# Substitutions in a minibinder against a TraR/DksA family regulator

The surface that the binder covered, on a TraR/DksA family transcriptional regulator from Actinomycetota, was largely helical. It combined charged side chains, exposed aromatic rings and a valine-bearing stretch toward the C-terminus.

Target: MDQERAKELIARERDLVEKEIAATERDGPEEGDERKEPGDQDSEALYQDEFDAGRAENLKDRLAAVERAEERIAAGTYGLSIRSGDPIPDGRLEVNPTAELTVEEAEPGGSAG

Starting binder, 94 residues: SPDEEEVKKILKEIKEIFKKIASLNNPLILRMLEYIKENPGDEIAKWVAGDLKSEVRKYYKYFGKSKYSKKFKELLSLIDELFKVLKKVIKENQ

Modelled complex:
């Protein structure tokens, strides 16, 4: 993939992730309109809290992936699998610019042990 | 074609399950779903489906031991089925 195109894709991805992080911080806290009514809406609130925590961790992981992709661009290895060095198709990078493994390499069915 | 309609059906099911789990508005997942919907005969759609599976597995990492575990397993199964149908659509376009 062309280096200027790679930089453009990754800059857009960084902007999207940073905007999502900012949006979660602005939507985050409820304004205390809650009137101490215990026993209602508990399951909805619990699911929302767990979901918010998982989303925050996912966004941190996605920002780290952007940073790794920026490092690969600077090193001249962007578009190559970090495991095998095999080329990642440009059209796939157009949709998912932080991709760093082939589809087969990314399969979690690959055993850890 | 009937296989292209099956792709659209599977993509709709995937999107509906995401809505039920957490109202996820992940722009990357939405971009992947839209690409496959618009380009089911493109070889790249197969690679994008693999990326979609990888993204779902990342959510499974954080939510897989919750009440949502069964729904995430269903998502992964639907994505595997999607991959099989996409291979048929790609061959039909050759």
């Amino acid at each position: 993939m062309d280096q200027e195109r790679a930089k453009e894709l990754i800059a857009r991805e960084r902007d999207l992730v940073e905007k999502e992080i900012a949006a979660t911080e602005r939507d985050g806290p409820e304004e205390g309109d809650e009137r101490k009514e215990p026993g209602d809406q508990d399951s909805e609130a619990l699911y929302q809290d767990e979901f918010d925590a998982g989303r925050a961790e996912n966004l941190k992981d996605r920002l780290a992936a952007v940073e790794r992709a920026e490092e690969r661009i600077a090193a001249g290895t962007y578009g190559l699998s970090i495991r095998s060095g095999d080329p990642i198709p440009d059209g796939r990078l157009e949709v998912n610019p932080t991709a760093e493994l082939t589809v087969e390499e990314a399969e979690p069915g690959g055993s850890a042990g | 074609s009937p296989d292209e309609e099956e792709v659209k059906k599977i993509l709709k099911e995937i999107k509906e399950i995401f809505k039920k789990i957490a109202s996820l508005n992940n722009p990357l997942i939405l971009r992947m779903l839209e690409y496959i919907k618009e380009n089911p005969g493109d070889e790249i759609a197969k690679w994008v489906a693999g990326d979609l599976k990888s993204e779902v597995r990342k959510y499974y990492k954080y939510f897989g031991k919750s009440k949502y575990s069964k729904k995430f397993k269903e998502l992964l199964s639907l994505i595997d089925e999607l991959f099989k149908v996409l291979k048929k659509v790609i061959k039909e376009n050759q």

All structures were predicted and all binding outcomes were computed from them, so nothing here was measured. Each mutant was built on and compared with the baseline, the best design up to that point.

## Asn26Phe + Ile44Tyr

The binder's loop residue Asn26 hydrogen-bonded to target Arg62, and Ile44, in helix 3, rested on target Gly91. The mutant was predicted to bind worse. It could not be placed reliably on the target, so either aromatic ring may have been responsible.

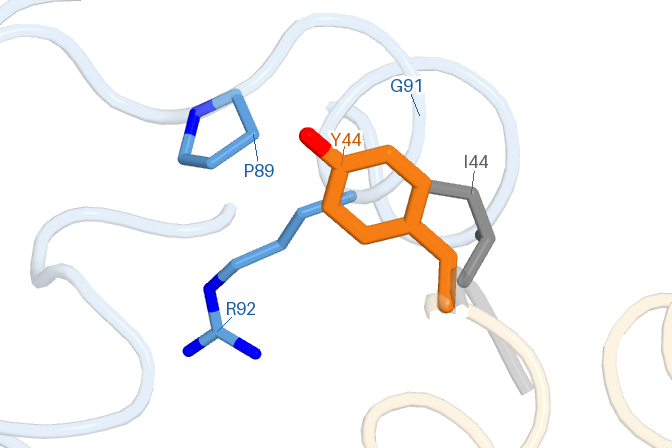
Ile44Tyr near target Pro89, Gly91 and Arg92, with the old side chain gray, the new one orange and target residues blue. The close-ups each come from a single predicted structure, whose polar contacts are dashed; the description keeps to bonds found in a majority of the models.

## Val48Leu + Tyr62Asn

In helix 3, Val48 touched target Val95, while Tyr62 lay against target Gly54 and Glu57 and hydrogen-bonded to Asp61. The predicted effect was positive, and this became the baseline. Leu48 reached target Arg92 as well as Val95; Asn62 kept its predecessor's contacts except the hydrogen bond. Leucine may have filled the space better, though neither substitution was tested alone.

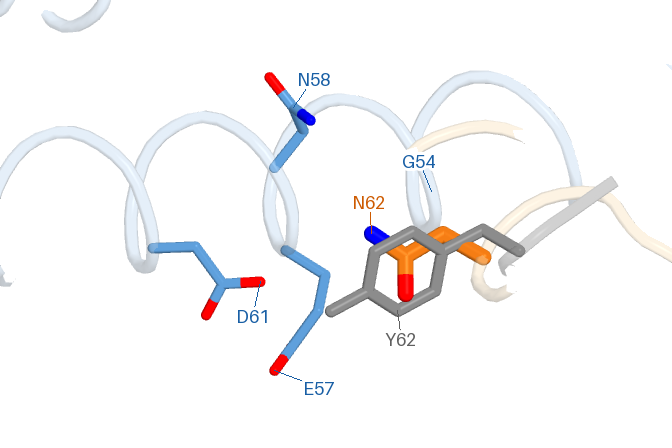
Tyr62Asn near target Gly54, Glu57, Asn58 and Asp61.

## Ser23Gly

Ser23, in a binder loop, touched target Phe51. The mutant scored about level with the baseline and was not kept. Glycine only grazed the ring, suggesting that serine's contact mattered little.

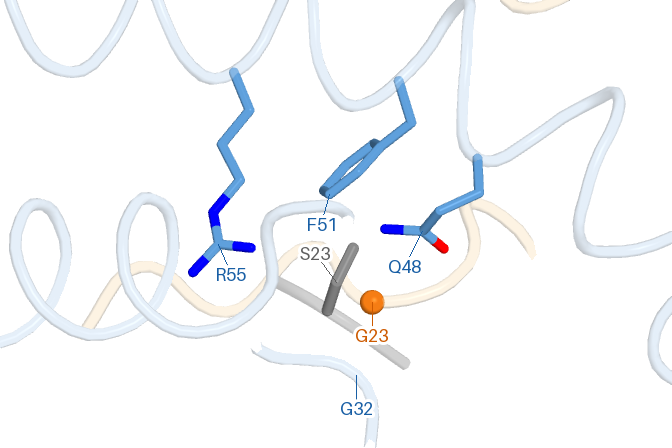
Ser23Gly with target Gly32, Gln48, Phe51 and Arg55.

## Leu48Gln

The binder's Leu48 sat against target Arg92 and Val95. Glutamine was predicted to diminish binding greatly. No dependable binding arrangement emerged, probably because a polar amide suited this nonpolar contact poorly.

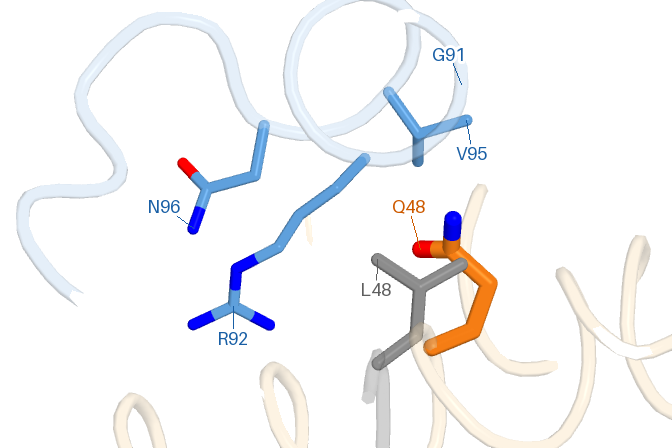
Leu48Gln near target Gly91, Arg92, Val95 and Asn96.

## Gly50Val

Gly50, in helix 3, only brushed target Val103. This mutant scored far above the baseline and replaced it. Val50 met target Val103 and Glu107, probably filling a gap with nonpolar surface. Elsewhere, binder Leu24, Asn26 and Pro27 gained contacts with target Arg55, Arg62 and Leu16, respectively.

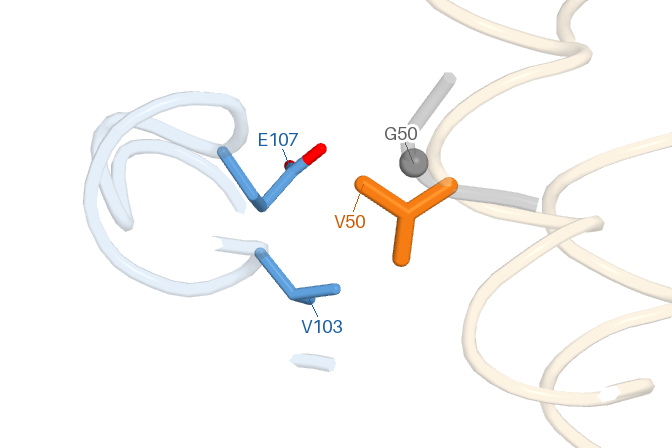
Gly50Val beside target Val103 and Glu107.

## Ala22Gly + Leu28Tyr

The binder's loop residue Ala22 grazed target Phe51, and Leu28, in helix 2, leaned on target Asn96. The predicted effect was strongly negative. Tyr28 hydrogen-bonded to Asn96 and reached target Arg62, but Gly22 made no lasting contact, and binder Leu24 and Asn26 lost theirs. A bulky ring or a looser loop may have unsettled the region.

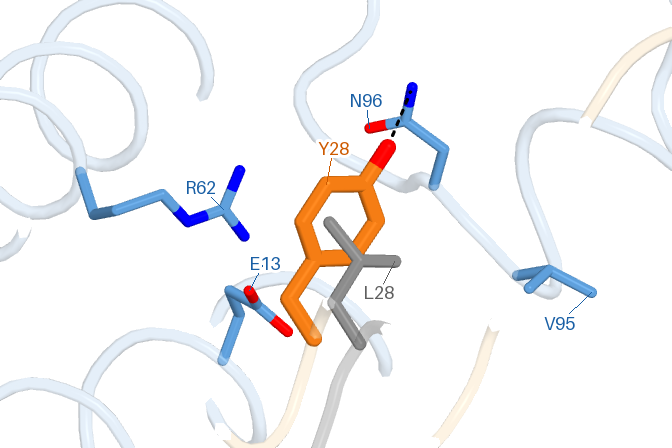
Leu28Tyr with target Glu13, Arg62, Val95 and Asn96.

## Asp51Glu

Asp51, in helix 3, formed a salt bridge with target Arg92 and a hydrogen bond with Asn96. The mutant was predicted to bind far worse. Glutamate kept the hydrogen bond but lost the bridge, and the binder moved on the target. With charge unchanged, the extra methylene probably spoiled the geometry.

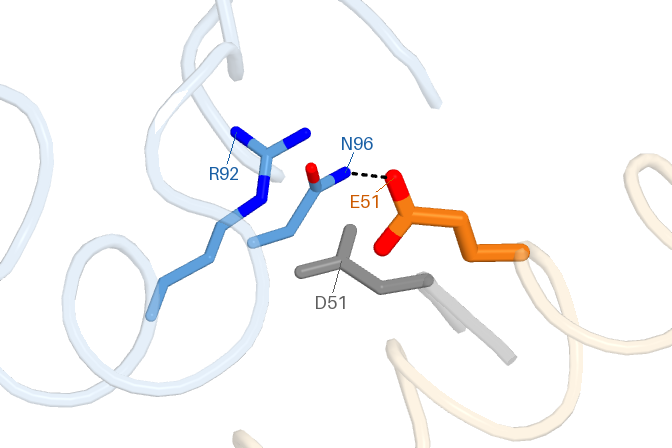
Asp51Glu beside target Arg92 and Asn96.

## Leu24Glu + Arg57Phe

The binder's Leu24 lay against target Arg55, while Arg57, in helix 3, skimmed target Glu107 and Pro108. The pair scored below the baseline. Glu24 gained a salt bridge to Arg55, but Phe57 found no stable partner, and binder Phe63 left Arg55. The bridge apparently did not offset these and other lost contacts.

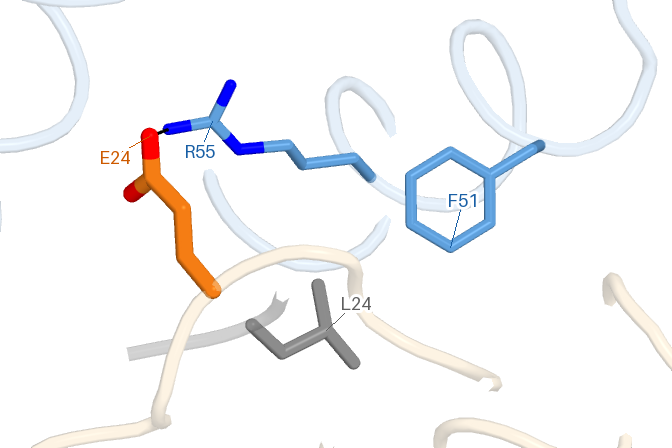
Leu24Glu near target Phe51 and Arg55.

## Lys67Arg

Lys67, in a binder loop, touched target Tyr47. Predicted binding was essentially unchanged, and the baseline stayed. Arginine held no persistent contact, so this one seemed dispensable.

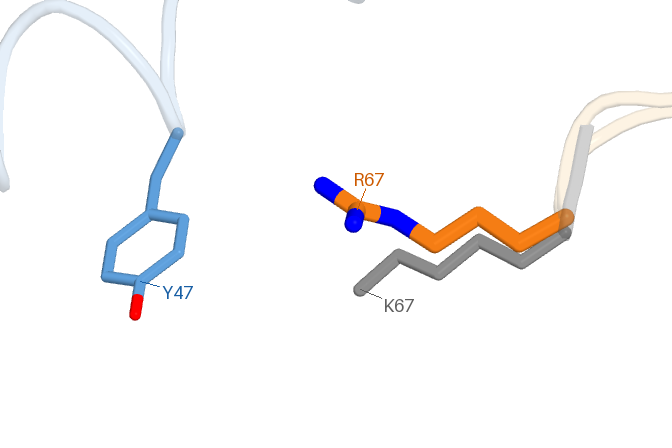
Lys67Arg with target Tyr47.

## Lys53Leu + Phe63Pro

Lys53, in helix 3, brushed target Glu107, and the binder's loop residue Phe63 covered target Phe51, Gly54 and Arg55. Together the substitutions were predicted to diminish binding. Neither new residue stayed in touch with the target, and the binder repositioned. Losing the ring's broad contact was a plausible cause.

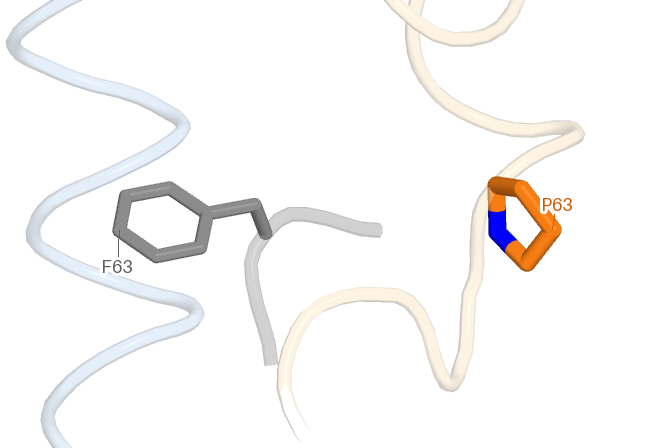
Phe63Pro, with the old binder overlaid on the new pose and no target residue near enough to draw.

## Ile44Arg + Leu48Val

Binder Ile44 and Leu48 rested on target Gly91 and Val95, respectively. The mutant scored far below the baseline. Val48 still reached Val95, but Arg44 scarcely met Gly91. Weaker nonpolar packing, or a positive charge near target Arg92, may have been responsible.

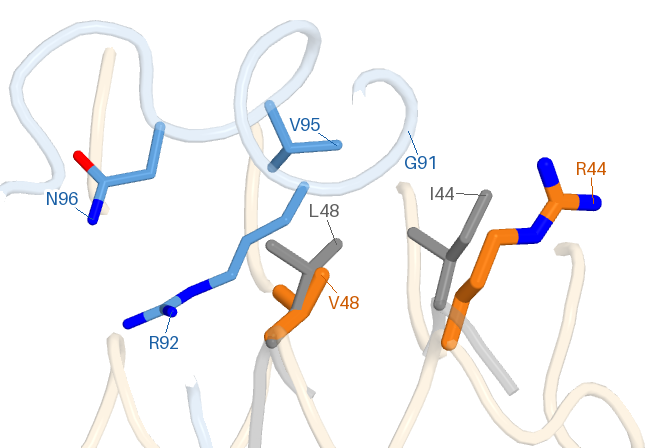
Leu48Val and Ile44Arg near target Gly91, Arg92, Val95 and Asn96.

## Asn25Pro

The binder's loop residue Asn25 lightly touched target Glu20. The predicted effect was negative. Proline made no sustained contact, binder Leu24 left target Arg55, and binder Tyr59 lost its hydrogen bond to target Asn58. Proline's restricted backbone may have reshaped the loop.

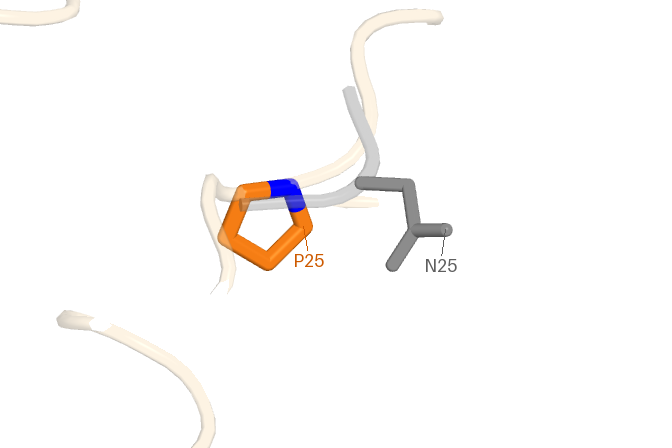
Asn25Pro, with the old binder superposed on the new pose and no target residue within drawing range.

## Asn26Arg + Tyr59Phe

Binder Asn26 lay against target Arg62, and Tyr59, in helix 3, touched and hydrogen-bonded to target Asn58. This mutant was predicted to bind worse. Arg26 formed a salt bridge with target Glu20 and a hydrogen bond with Asn58, but sat near positively charged Arg62. Phe59 kept its contact without the hydrogen bond. Repulsion or the missing hydroxyl could have outweighed the gains.

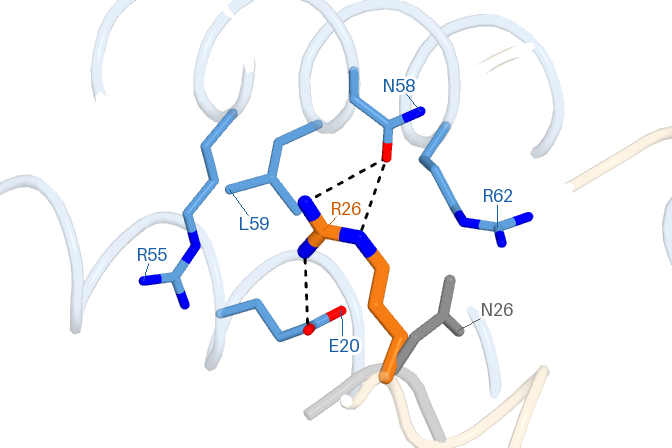
Asn26Arg among target Glu20, Arg55, Asn58, Leu59 and Arg62.

## Leu28Met + Arg31Gln

In helix 2, Leu28 touched target Asn96, while Arg31 made a salt bridge with target Glu13 and a hydrogen bond to the Val95 backbone. The pair was predicted to diminish binding sharply. Met28 preserved its contact, whereas the shorter, neutral Gln31 lost both interactions, making it the likelier cause.

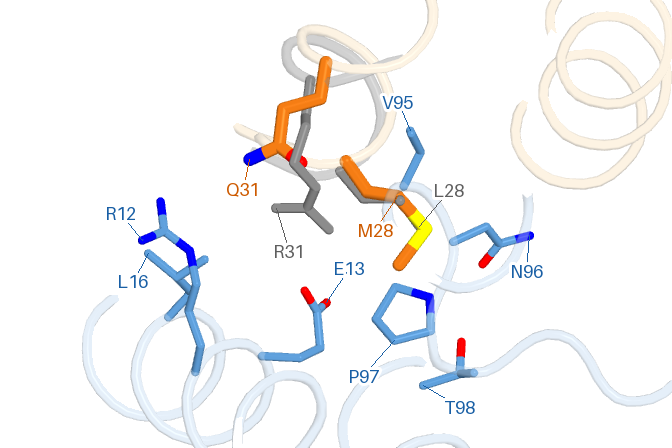
Leu28Met and Arg31Gln with target Arg12, Glu13, Leu16, Val95, Asn96, Pro97 and Thr98.

## Met32Trp + Lys53Arg

Binder Met32, in helix 2, and Lys53 grazed target Val95 and Glu107, respectively. The predicted effect was strongly negative. Trp32 touched target Asn96 and hydrogen-bonded to the Val95 backbone, while binder Arg31 lost its bond to that backbone and Leu28 left Asn96. Arg53 only skimmed target Pro108. The indole may have displaced more useful neighbors.

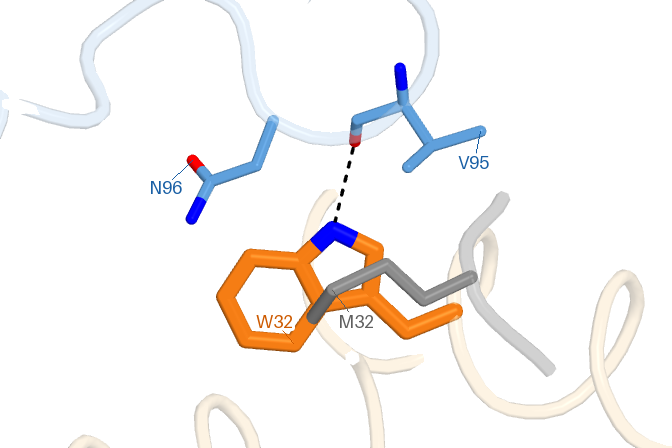
Met32Trp beside target Val95 and Asn96.

## Trp47Asp + Ser54Val

In helix 3, Trp47 spanned target Pro89, Arg92 and Val103, while Ser54 had no consistent partner. The pair was predicted to boost binding and became the baseline. Asp47 retained only Val103, Val54 brushed target Ala106, and binder Ile44 now reached Arg92. The contacts did not clearly explain the gain, although a negative charge near Arg92 may have helped.

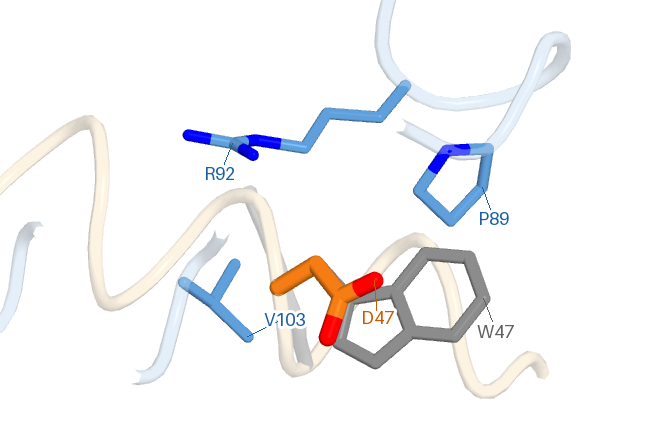
Trp47Asp near target Pro89, Arg92 and Val103.

## Pro27Ser + Met32Val

In helix 2, Pro27 rested on target Leu16 and Met32 grazed target Val95. The mutant scored about the same as the baseline and was not carried forward. Ser27 hydrogen-bonded to target Glu20 and Arg62, and Val32 remained marginal. The polar bonds may simply have compensated for the lost nonpolar contact.

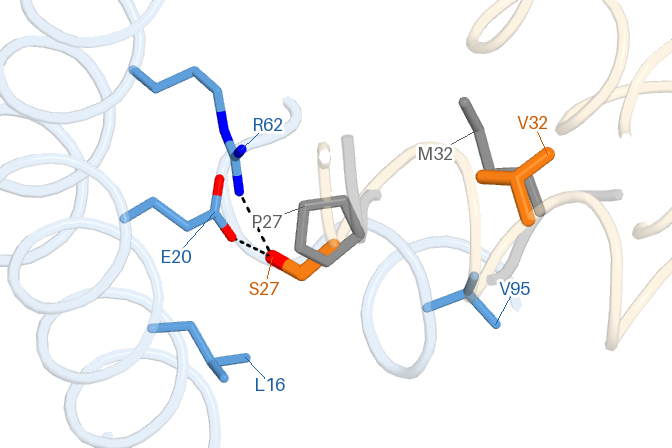
Pro27Ser and Met32Val with target Leu16, Glu20, Arg62 and Val95.

## The resulting design

The best design carried Trp47Asp + Val48Leu + Gly50Val + Ser54Val + Tyr62Asn, all in helix 3. It was predicted to bind far better than the starting binder, and its interface was modelled with confidence.

Final binder: SPDEEEVKKILKEIKEIFKKIASLNNPLILRMLEYIKENPGDEIAKDLAVDLKVEVRKYYKNFGKSKYSKKFKELLSLIDELFKVLKKVIKENQ

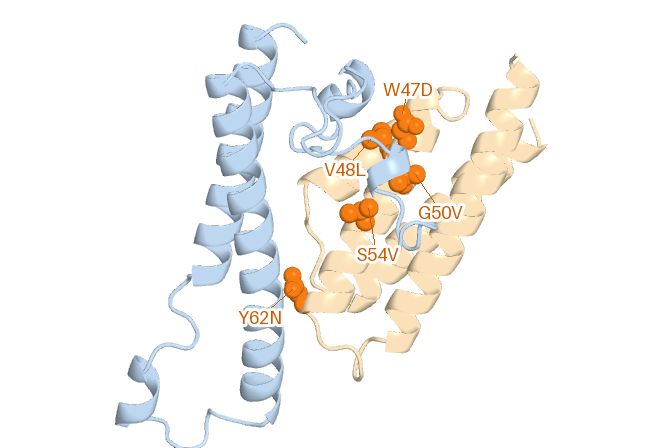
The final complex, with the target pale blue, the binder pale orange and side chains that differ from the start as orange spheres.

## What the target wanted

The predictions favored nonpolar binder side chains along the target's C-terminal stretch: isoleucine at 44 against Gly91 and Arg92, leucine at 48 against Val95, and valine at 50, which ended beside Ala106 and Glu107. They also favored aspartate at 51, joining target Arg92 and Asn96, and arginine at 31, joining target Glu13 and the Val95 backbone. Binder Phe63 over target Phe51 and Tyr59 at target Asn58 appeared worth keeping. The evidence for positions 31, 44, 59 and 63 came only from paired substitutions.

The predictions disfavored glutamine at binder position 48, glutamate at 51 and proline at 25, as well as pairs that put larger side chains at 26 or aromatic rings at 28 or 32. New hydrogen bonds and salt bridges tended not to help when existing contacts were lost along the way.